# Antibody Fv variants against an ascorbate-specific PTS EIIA component

## The starting interface

The starting design was an antibody Fv that sat across helices and loops of the ascorbate-specific PTS system EIIA component from Faecalicoccus.

Target: MGDCLFDSNTIQVMDHIDSLSEGIELGAKLLLDNGYTESSYSAALLRNFEEYGSKFMVSPFIILPHARPEQGVLKSGISIILLQQSFYYRECNEPIRLIVILAAQDSKTHLRYLKTLSEIFMNEQKLKRILSSHTKEQLYMELTDC

Starting design: VH: QVQLQESGPGLVKPSETLSLTCTVSGFFIISAPLHWVRQAPGKGLEWLGVILLFGYAVYNTPFTSRLTISVDTSKNQFSLKLSSVTAADTAVYYCARSEPDEDFHWGQGTLVTVSS VL: EIVLTQSPDFQSVTPKEKVTITCRASQSVGSSLHWYQQKPDQSPKLLIKHASTLESGIPSRFSGSGSGTDFTLTINSLEAEDAATYYCQQDRSPRLTFGQGTKLEIK

Modelled complex:
Amino acid sequence: MGDCLFDSNTIQVMDHIDSLSEGIELGAKLLLDNGYTESSYSAALLRNFEEYGSKFMVSPFIILPHARPEQGVLKSGISIILLQQSFYYRECNEPIRLIVILAAQDSKTHLRYLKTLSEIFMNEQKLKRILSSHTKEQLYMELTDC
Amino acid sequence: QVQLQESGPGLVKPSETLSLTCTVSGFFIISAPLHWVRQAPGKGLEWLGVILLFGYAVYNTPFTSRLTISVDTSKNQFSLKLSSVTAADTAVYYCARSEPDEDFHWGQGTLVTVSS
Amino acid sequence: EIVLTQSPDFQSVTPKEKVTITCRASQSVGSSLHWYQQKPDQSPKLLIKHASTLESGIPSRFSGSGSGTDFTLTINSLEAEDAATYYCQQDRSPRLTFGQGTKLEIK
Repeated sequence: MGDCLFDSNTIQVMDHIDSLSEGIELGAKLLLDNGYTESSYSAALLRNFEEYGSKFMVSPFIILPHARPEQGVLKSGISIILLQQSFYYRECNEPIRLIVILAAQDSKTHLRYLKTLSEIFMNEQKLKRILSSHTKEQLYMELTDC
Repeated sequence: QVQLQESGPGLVKPSETLSLTCTVSGFFIISAPLHWVRQAPGKGLEWLGVILLFGYAVYNTPFTSRLTISVDTSKNQFSLKLSSVTAADTAVYYCARSEPDEDFHWGQGTLVTVSS
Repeated sequence: EIVLTQSPDFQSVTPKEKVTITCRASQSVGSSLHWYQQKPDQSPKLLIKHASTLESGIPSRFSGSGSGTDFTLTINSLEAEDAATYYCQQDRSPRLTFGQGTKLEIK
């Protein structure tokens, strides 16, 4: 695992969101604006969230929206939005602090991203430092600190 | 392609801990949520809990004090430990994998009998 | 906890008849309601996902309908191999629940 999967231009720290759809739109825009995806991918992410919402919650604090590569992935990338204030998705009653959007060109790449993210997020001390970040620069440093 | 196989002792004494392992193949274990479901003889399906992609477990409420679900990514396995078992815990135990838009991929099930 | 209540618990049916099984949720689950078939000594088999979407490989005589709290599984022309126990299941919440089951037997 030597490759840097994160692009500082697709990472953002925000104070809060008013809805999960807003957070997903912002994360999708980071990928779109930086050439990872077409607008069709953003639309697919929102449709998938409407249909499968709670199934994208992968742990406390973290949701992982994604769509199929043929729905608009140009190159593989990840966007991350860290929320300073927890957002509570009422049906799940779990706090959300990280919106992590995957855009993978194929299933092999998708699996590689999941494996890397698991190594980061299953590390309790690393996750705590990530959640404690206040700036994009701090967040990027914690995500890439091997 | 996707396969799940339960393993563990078929007989457990009352008050002891029931331990089961599910070995998965055809996918990397953290690529989807992984569930334990059981079915007592002649009864319906009872969901026990799930371990999510990053090791977070959610348990069915009656089991929160007795049940632990964990994952071992190096062995591509996840496990169930149910403490303080009684005869009421006699059941066929299934492991299963879910995806948002796919069915459960079920294991074959393994019968665990709680008896002296 | 979202409780799913199926009706009936048991039904003895004649081949070629139309069979209807209902599932009522204690609170709205939207379309996050799925139907399973289980034959003796077998793992459950998904029939209908998301209330009304027929799973690949399932005969077209099976159909599902409903949203919110009231859901129906229909078998339009029962075949002998459809004798089984049927379960509804919700995944609106990470805490999944199953209905108590409906057993169909052939007369």

All structures and outcomes were computed, and none was confirmed by experiment. Numbering is sequential along each chain. Binder residues are marked VH or VL, and unmarked residues belong to the target.

In CDR-H2, VH Phe54 lay on a largely hydrophobic patch including Val58, Leu117 and Phe121, while CDR-H1 rested against Leu111, Lys115 and Ser118. CDR-H3 met Tyr52 and Lys55, and VL Asp91 in CDR-L3 formed a salt bridge with the same lysine.

## The Val58 loop and surrounding contacts

Carrying VH Y56F and VH P100Y, the binder was predicted to bind like the starting design. Removing the VH Tyr56 hydroxyl eliminated a hydrogen bond to Glu94. The new CDR-H3 tyrosine reached Asn48, Phe56 and His66 but lacked proline's backbone hydrogen bond to Lys55. Gains and losses may have cancelled, and neither swap was kept.

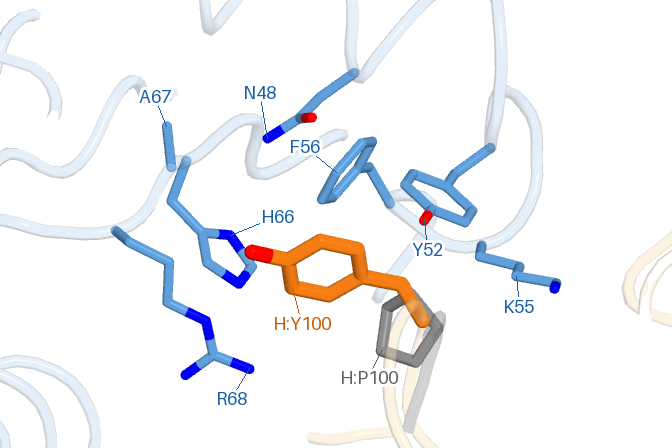
VH P100Y near Asn48, Tyr52, Lys55, Phe56 and His66, with the old side chain gray, the new one orange and target residues blue. Only one of the repeated predictions is pictured each time, with dashes for its possible hydrogen bonds; the discussion ignores those that don't recur across predictions.

Together, VH L53M and VH Y56I in CDR-H2 were expected to lower affinity. Methionine added a backbone hydrogen bond with Val58 and touched Leu114, while isoleucine stayed on Ser59 and Pro60 without bonding to Glu94. VH Pro100 also lost its bond to Lys55. The decline could not be assigned to either swap, and both were dropped.

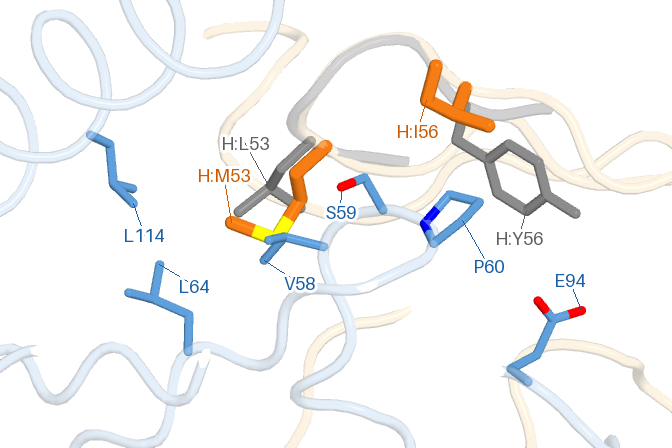
VH L53M and VH Y56I with Val58, Ser59, Pro60, Glu94 and Leu114.

Given VL P94E, the binder would likely bind no differently, according to the prediction. Proline at this CDR-L3 position had rested on Cys92, whereas glutamate found no stable partner. The proline contact therefore seemed dispensable, but the swap was not adopted.

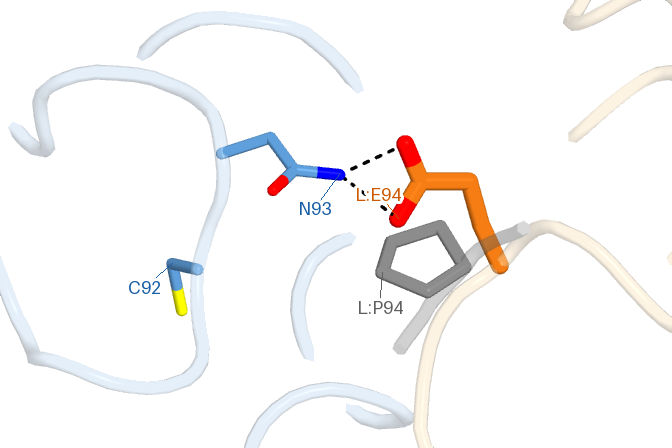
VL P94E beside Cys92 and Asn93.

Taken alone, the VH L53P variant was predicted to bind more tightly, and it became the running best. Proline touched Val58 as leucine had. Its neighbour VH Phe54 gained a backbone hydrogen bond with Val58 and traded Ile62 for Met122, while the VH hydrogen bonds to Glu94 and Lys55 disappeared. Similar shifts had accompanied the pair containing VH L53M, so the benefit may instead have come from proline restraining the loop.

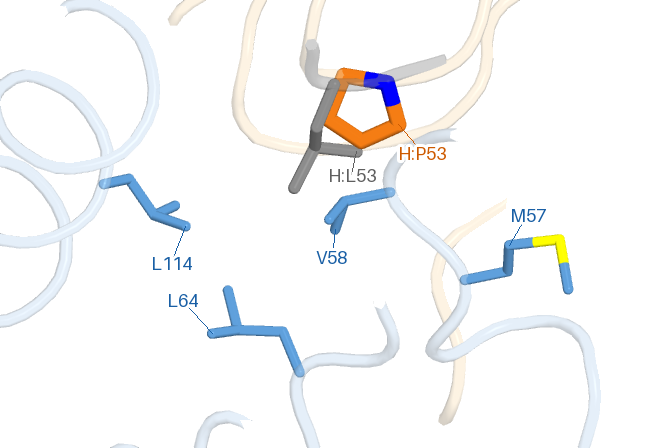
VH L53P near Met57, Val58, Leu64 and Leu114.

## The Tyr52 face and the Glu91 edge

Carrying VH D101M, the binder was modelled to bind better than the running best, and the swap was kept. In CDR-H3, aspartate had touched Tyr52 and formed a salt bridge with Arg68. Methionine retained Tyr52, reached Asn48 and Ala67, and hydrogen-bonded to Arg68 through its backbone. A long, flexible, nonpolar side chain apparently suited this surface better than a short, charged one.

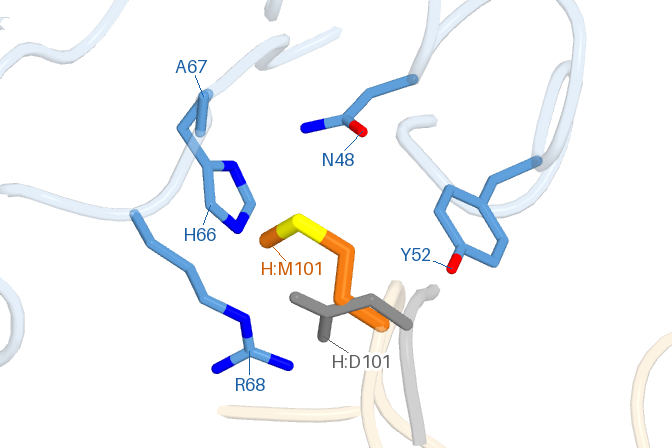
VH D101M among Asn48, Tyr52, His66, Ala67 and Arg68.

VL S93T in CDR-L3 was expected to leave affinity intact. Serine had only grazed Ser54 and Glu91, and the slightly bulkier threonine settled against Glu91. Elsewhere, VL His50 lost a hydrogen bond to Glu51 and VL Pro94 left Cys92. Serine was retained.

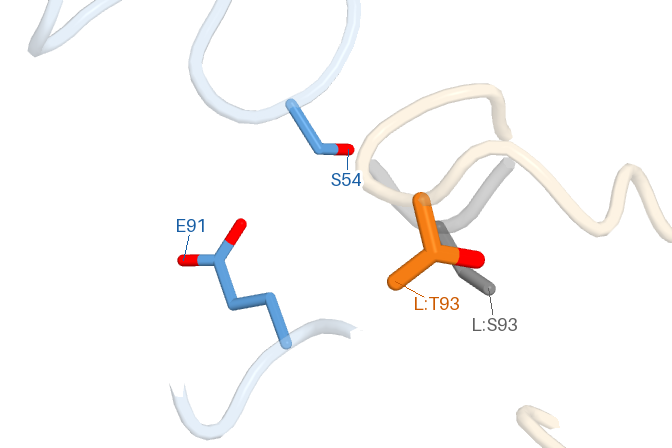
VL S93T beside Ser54 and Glu91.

With VL S93H instead, the predicted binding was again no different. Histidine lay against Glu91 and Cys92 and hydrogen-bonded to the Glu91 backbone, but VL His50 lost contacts with Glu51 and Tyr52. These changes may have offset each other, and the running best stood.

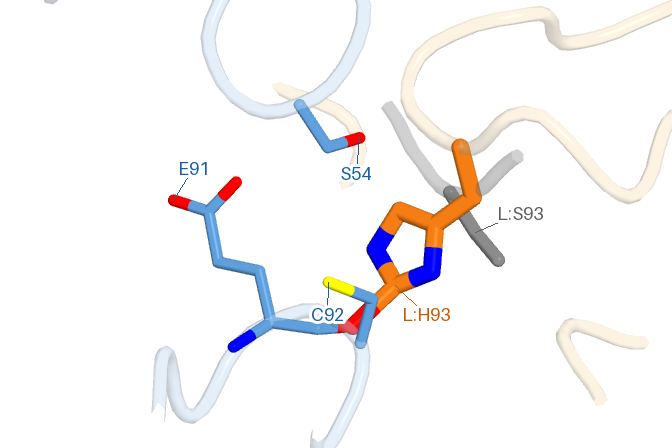
VL S93H with Ser54, Glu91 and Cys92.

On its own, the VL S32T variant was computed to bind about as tightly as the running best. This CDR-L1 swap exchanged a hydrogen bond to the Glu51 backbone for packing against Tyr52, plausibly through the added methyl group. It was not carried forward.

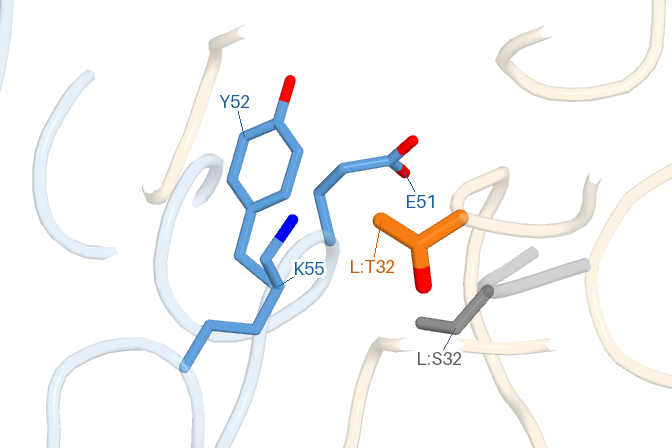
VL S32T near Glu51, Tyr52 and Lys55.

Carrying VH M101V, the binder was predicted to bind worse than the running best. Valine touched Tyr52 and Phe56 but gave up Asn48, Ala67 and the backbone bond to Arg68. The position seemed to need reach as well as nonpolar character, and methionine stayed.

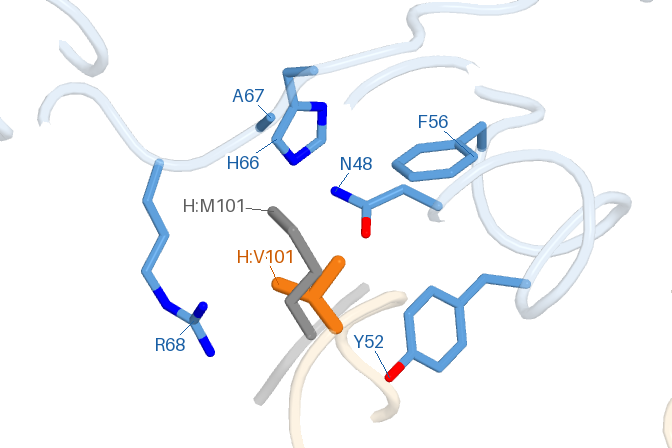
VH M101V among Asn48, Tyr52, Phe56, Ala67 and Arg68.

## The hydrophobic patch and its rim

VH F54G was expected to lower affinity sharply and was discarded. Glycine preserved the backbone hydrogen bond with Val58 but lost all the ring's packing against Val58, Leu117, Ser118, Phe121 and Met122. With no other contacts changed, the trial pointed to the aromatic ring as a hydrophobic anchor.

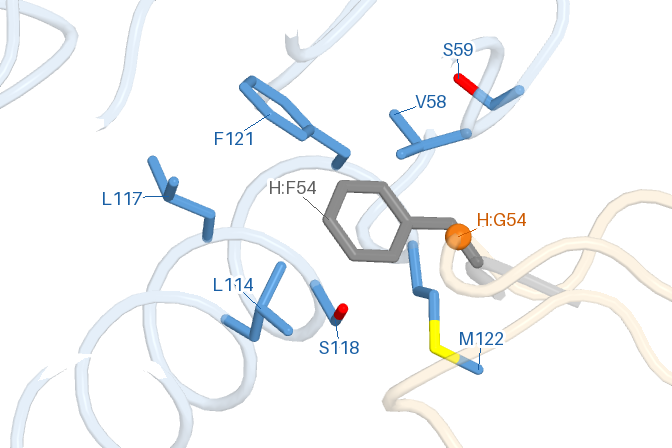
VH F54G facing Val58, Leu117, Ser118, Phe121 and Met122.

Given VH L52F, the binder was predicted to bind no differently. Leucine had covered Val58 and Ser59, and the larger ring extended to Met57 and Pro60. The wider coverage brought no evident advantage, so leucine remained.

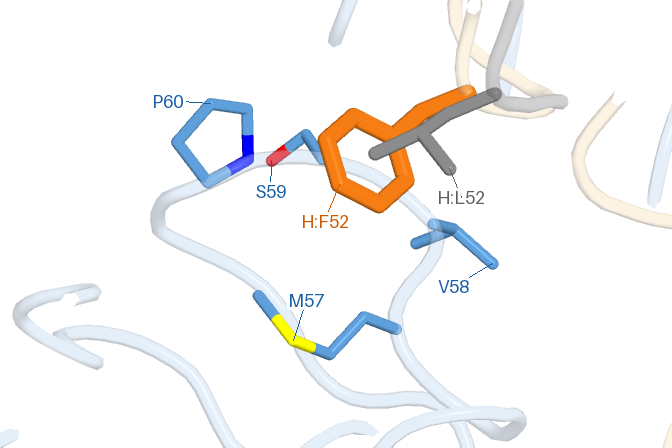
VH L52F along Met57, Val58, Ser59 and Pro60.

Taken alone, the VH L52V variant was modelled to bind less tightly than the running best and was dropped. The shorter, branched side chain held Val58 but no longer reached Ser59. VL His50 lost its Glu51 bond too, but that had also happened with phenylalanine, making insufficient reach the likelier cause.

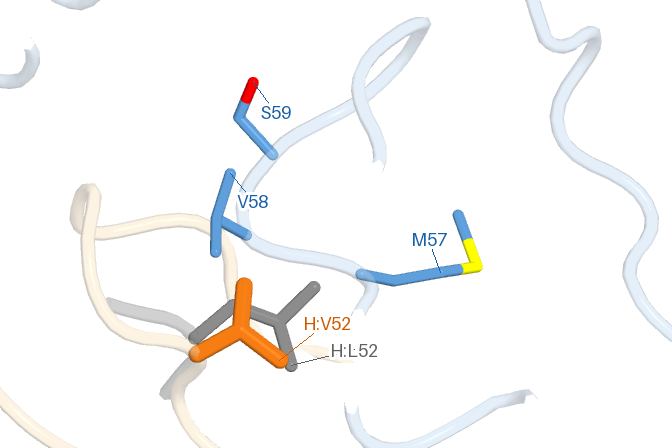
VH L52V beside Met57, Val58 and Ser59.

Carrying VH F28E in CDR-H1, the binder was predicted to bind better and became the running best. Phenylalanine had lain on Leu111 and Lys115. Glutamate kept only Leu111, which VH Ile30 now touched as well. An acid may have suited the neighbourhood of Lys115, but no salt bridge appeared, and the contacts did not explain the gain.

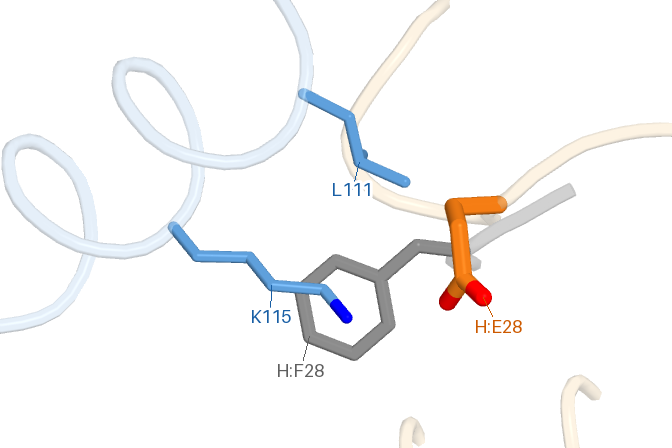
VH F28E near Leu111 and Lys115.

## Lys55 and the flanking surfaces

Together, VH P33Q and VL P94L were expected to raise affinity, and both were kept. In CDR-H1, proline had scarcely reached Lys55, whereas glutamine lay against it and hydrogen-bonded to the backbones of Ser54 and Met57. In CDR-L3, leucine retained Cys92, left Ser54 and formed a backbone hydrogen bond with Glu91, perhaps using the amide hydrogen that proline lacks. The trial did not separate their contributions.

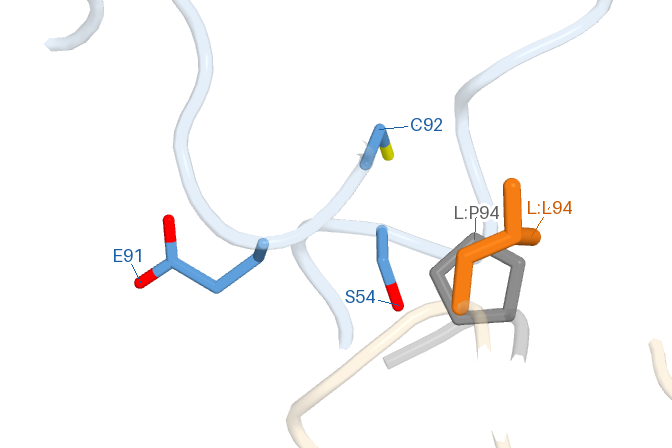
VL P94L with Ser54, Glu91 and Cys92.

Given VH P100I and VL D91H, the binder was predicted to bind far worse, and neither swap was kept. Isoleucine touched Tyr52, Lys55 and Phe56 as proline had. Histidine stayed against Lys55 but lost the salt bridge, and VH Met101 withdrew from His66 and Ala67. The missing charge pair was a plausible cause, although a change in CDR-H3 shape could also have contributed.

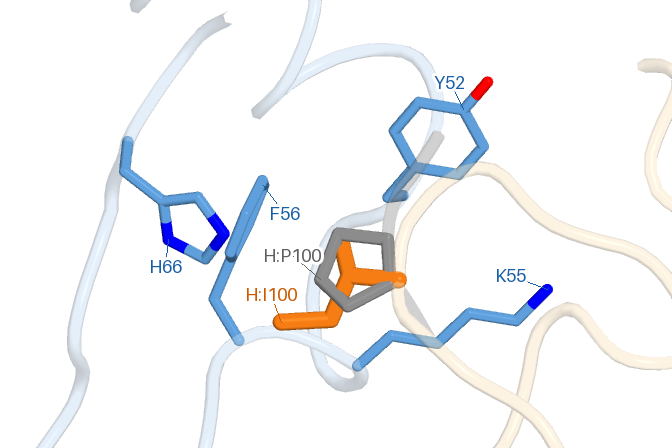
VH P100I among Tyr52, Lys55, Phe56 and His66.

By itself, the VH I30L variant was computed to bind about as tightly as the running best. This CDR-H1 side chain kept Leu114 and shifted from Ser118 to Lys115, suggesting that the helix surface accepted either isomer. Isoleucine was retained.

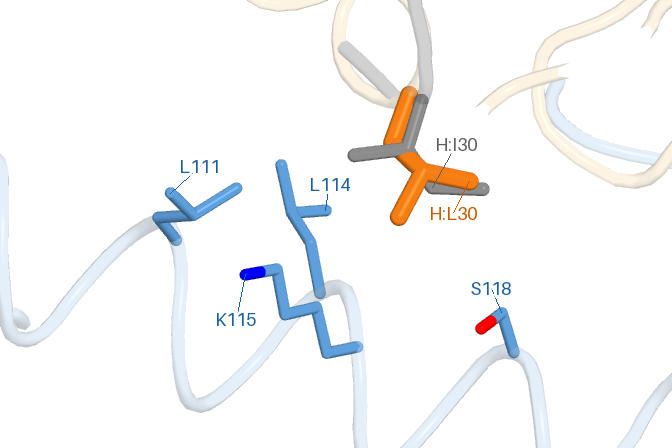
VH I30L along Leu111, Leu114, Lys115 and Ser118.

Carrying VH S98Y and VL S93N, the binder was predicted to bind worse than the running best. The CDR-H3 tyrosine pressed against Lys55, which serine had only brushed, while asparagine lost the bond from VL Ser93 to the Glu91 backbone. VH Gln33 exchanged its Lys55 packing and its Ser54 and Met57 bonds for a bond to the Lys55 backbone. Tyrosine may have crowded the glutamine, but neither swap was tested alone, and both were dropped.

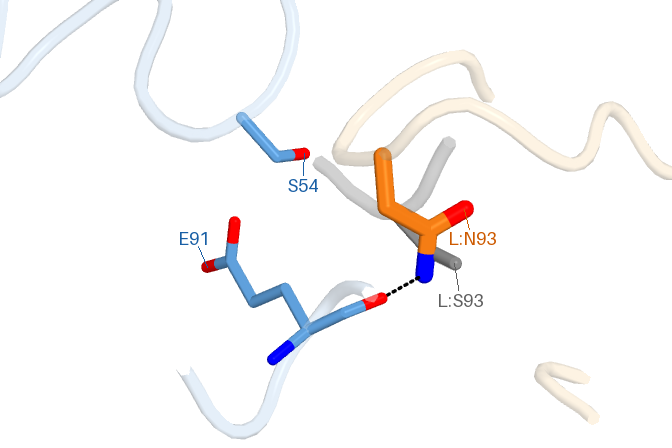
VL S93N beside Ser54 and Glu91.

## The interface as a whole

The best design combined VH F28E, P33Q, L53P and D101M with VL P94L. It was predicted to bind far better than the start, with a confidently modelled interface.

Final design: VH: QVQLQESGPGLVKPSETLSLTCTVSGFEIISAQLHWVRQAPGKGLEWLGVILPFGYAVYNTPFTSRLTISVDTSKNQFSLKLSSVTAADTAVYYCARSEPMEDFHWGQGTLVTVSS VL: EIVLTQSPDFQSVTPKEKVTITCRASQSVGSSLHWYQQKPDQSPKLLIKHASTLESGIPSRFSGSGSGTDFTLTINSLEAEDAATYYCQQDRSLRLTFGQGTKLEIK

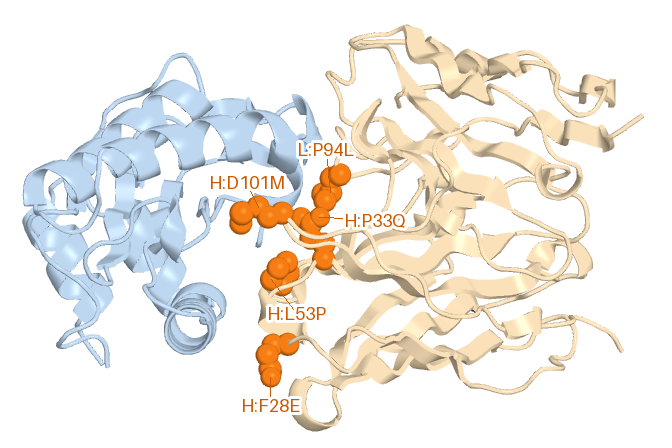
The final complex, with the target pale blue, the binder pale orange and side chains that differ from the start as orange spheres.

The predictions favored a hydrophobic anchor beside a polar network. The anchor called for a large aromatic side chain at VH 54, supported by proline at VH 53 and at least leucine's reach at VH 52. A long nonpolar residue suited VH 101, between Tyr52 and Ala67, while glutamate outperformed phenylalanine at VH 28 on the rim.

Around Lys55 and Glu91, the favored arrangement had an acid at VL 91, glutamine at VH 33 and leucine at VL 94, although this evidence came from paired swaps. Extra contacts from larger residues at VL 93 or VH 52 brought no predicted benefit. The predictions argued against removing the VH Phe54 ring or shortening VH Leu52 or VH Met101 and, less certainly, against breaking the Lys55 salt bridge or adding bulk at VH 98.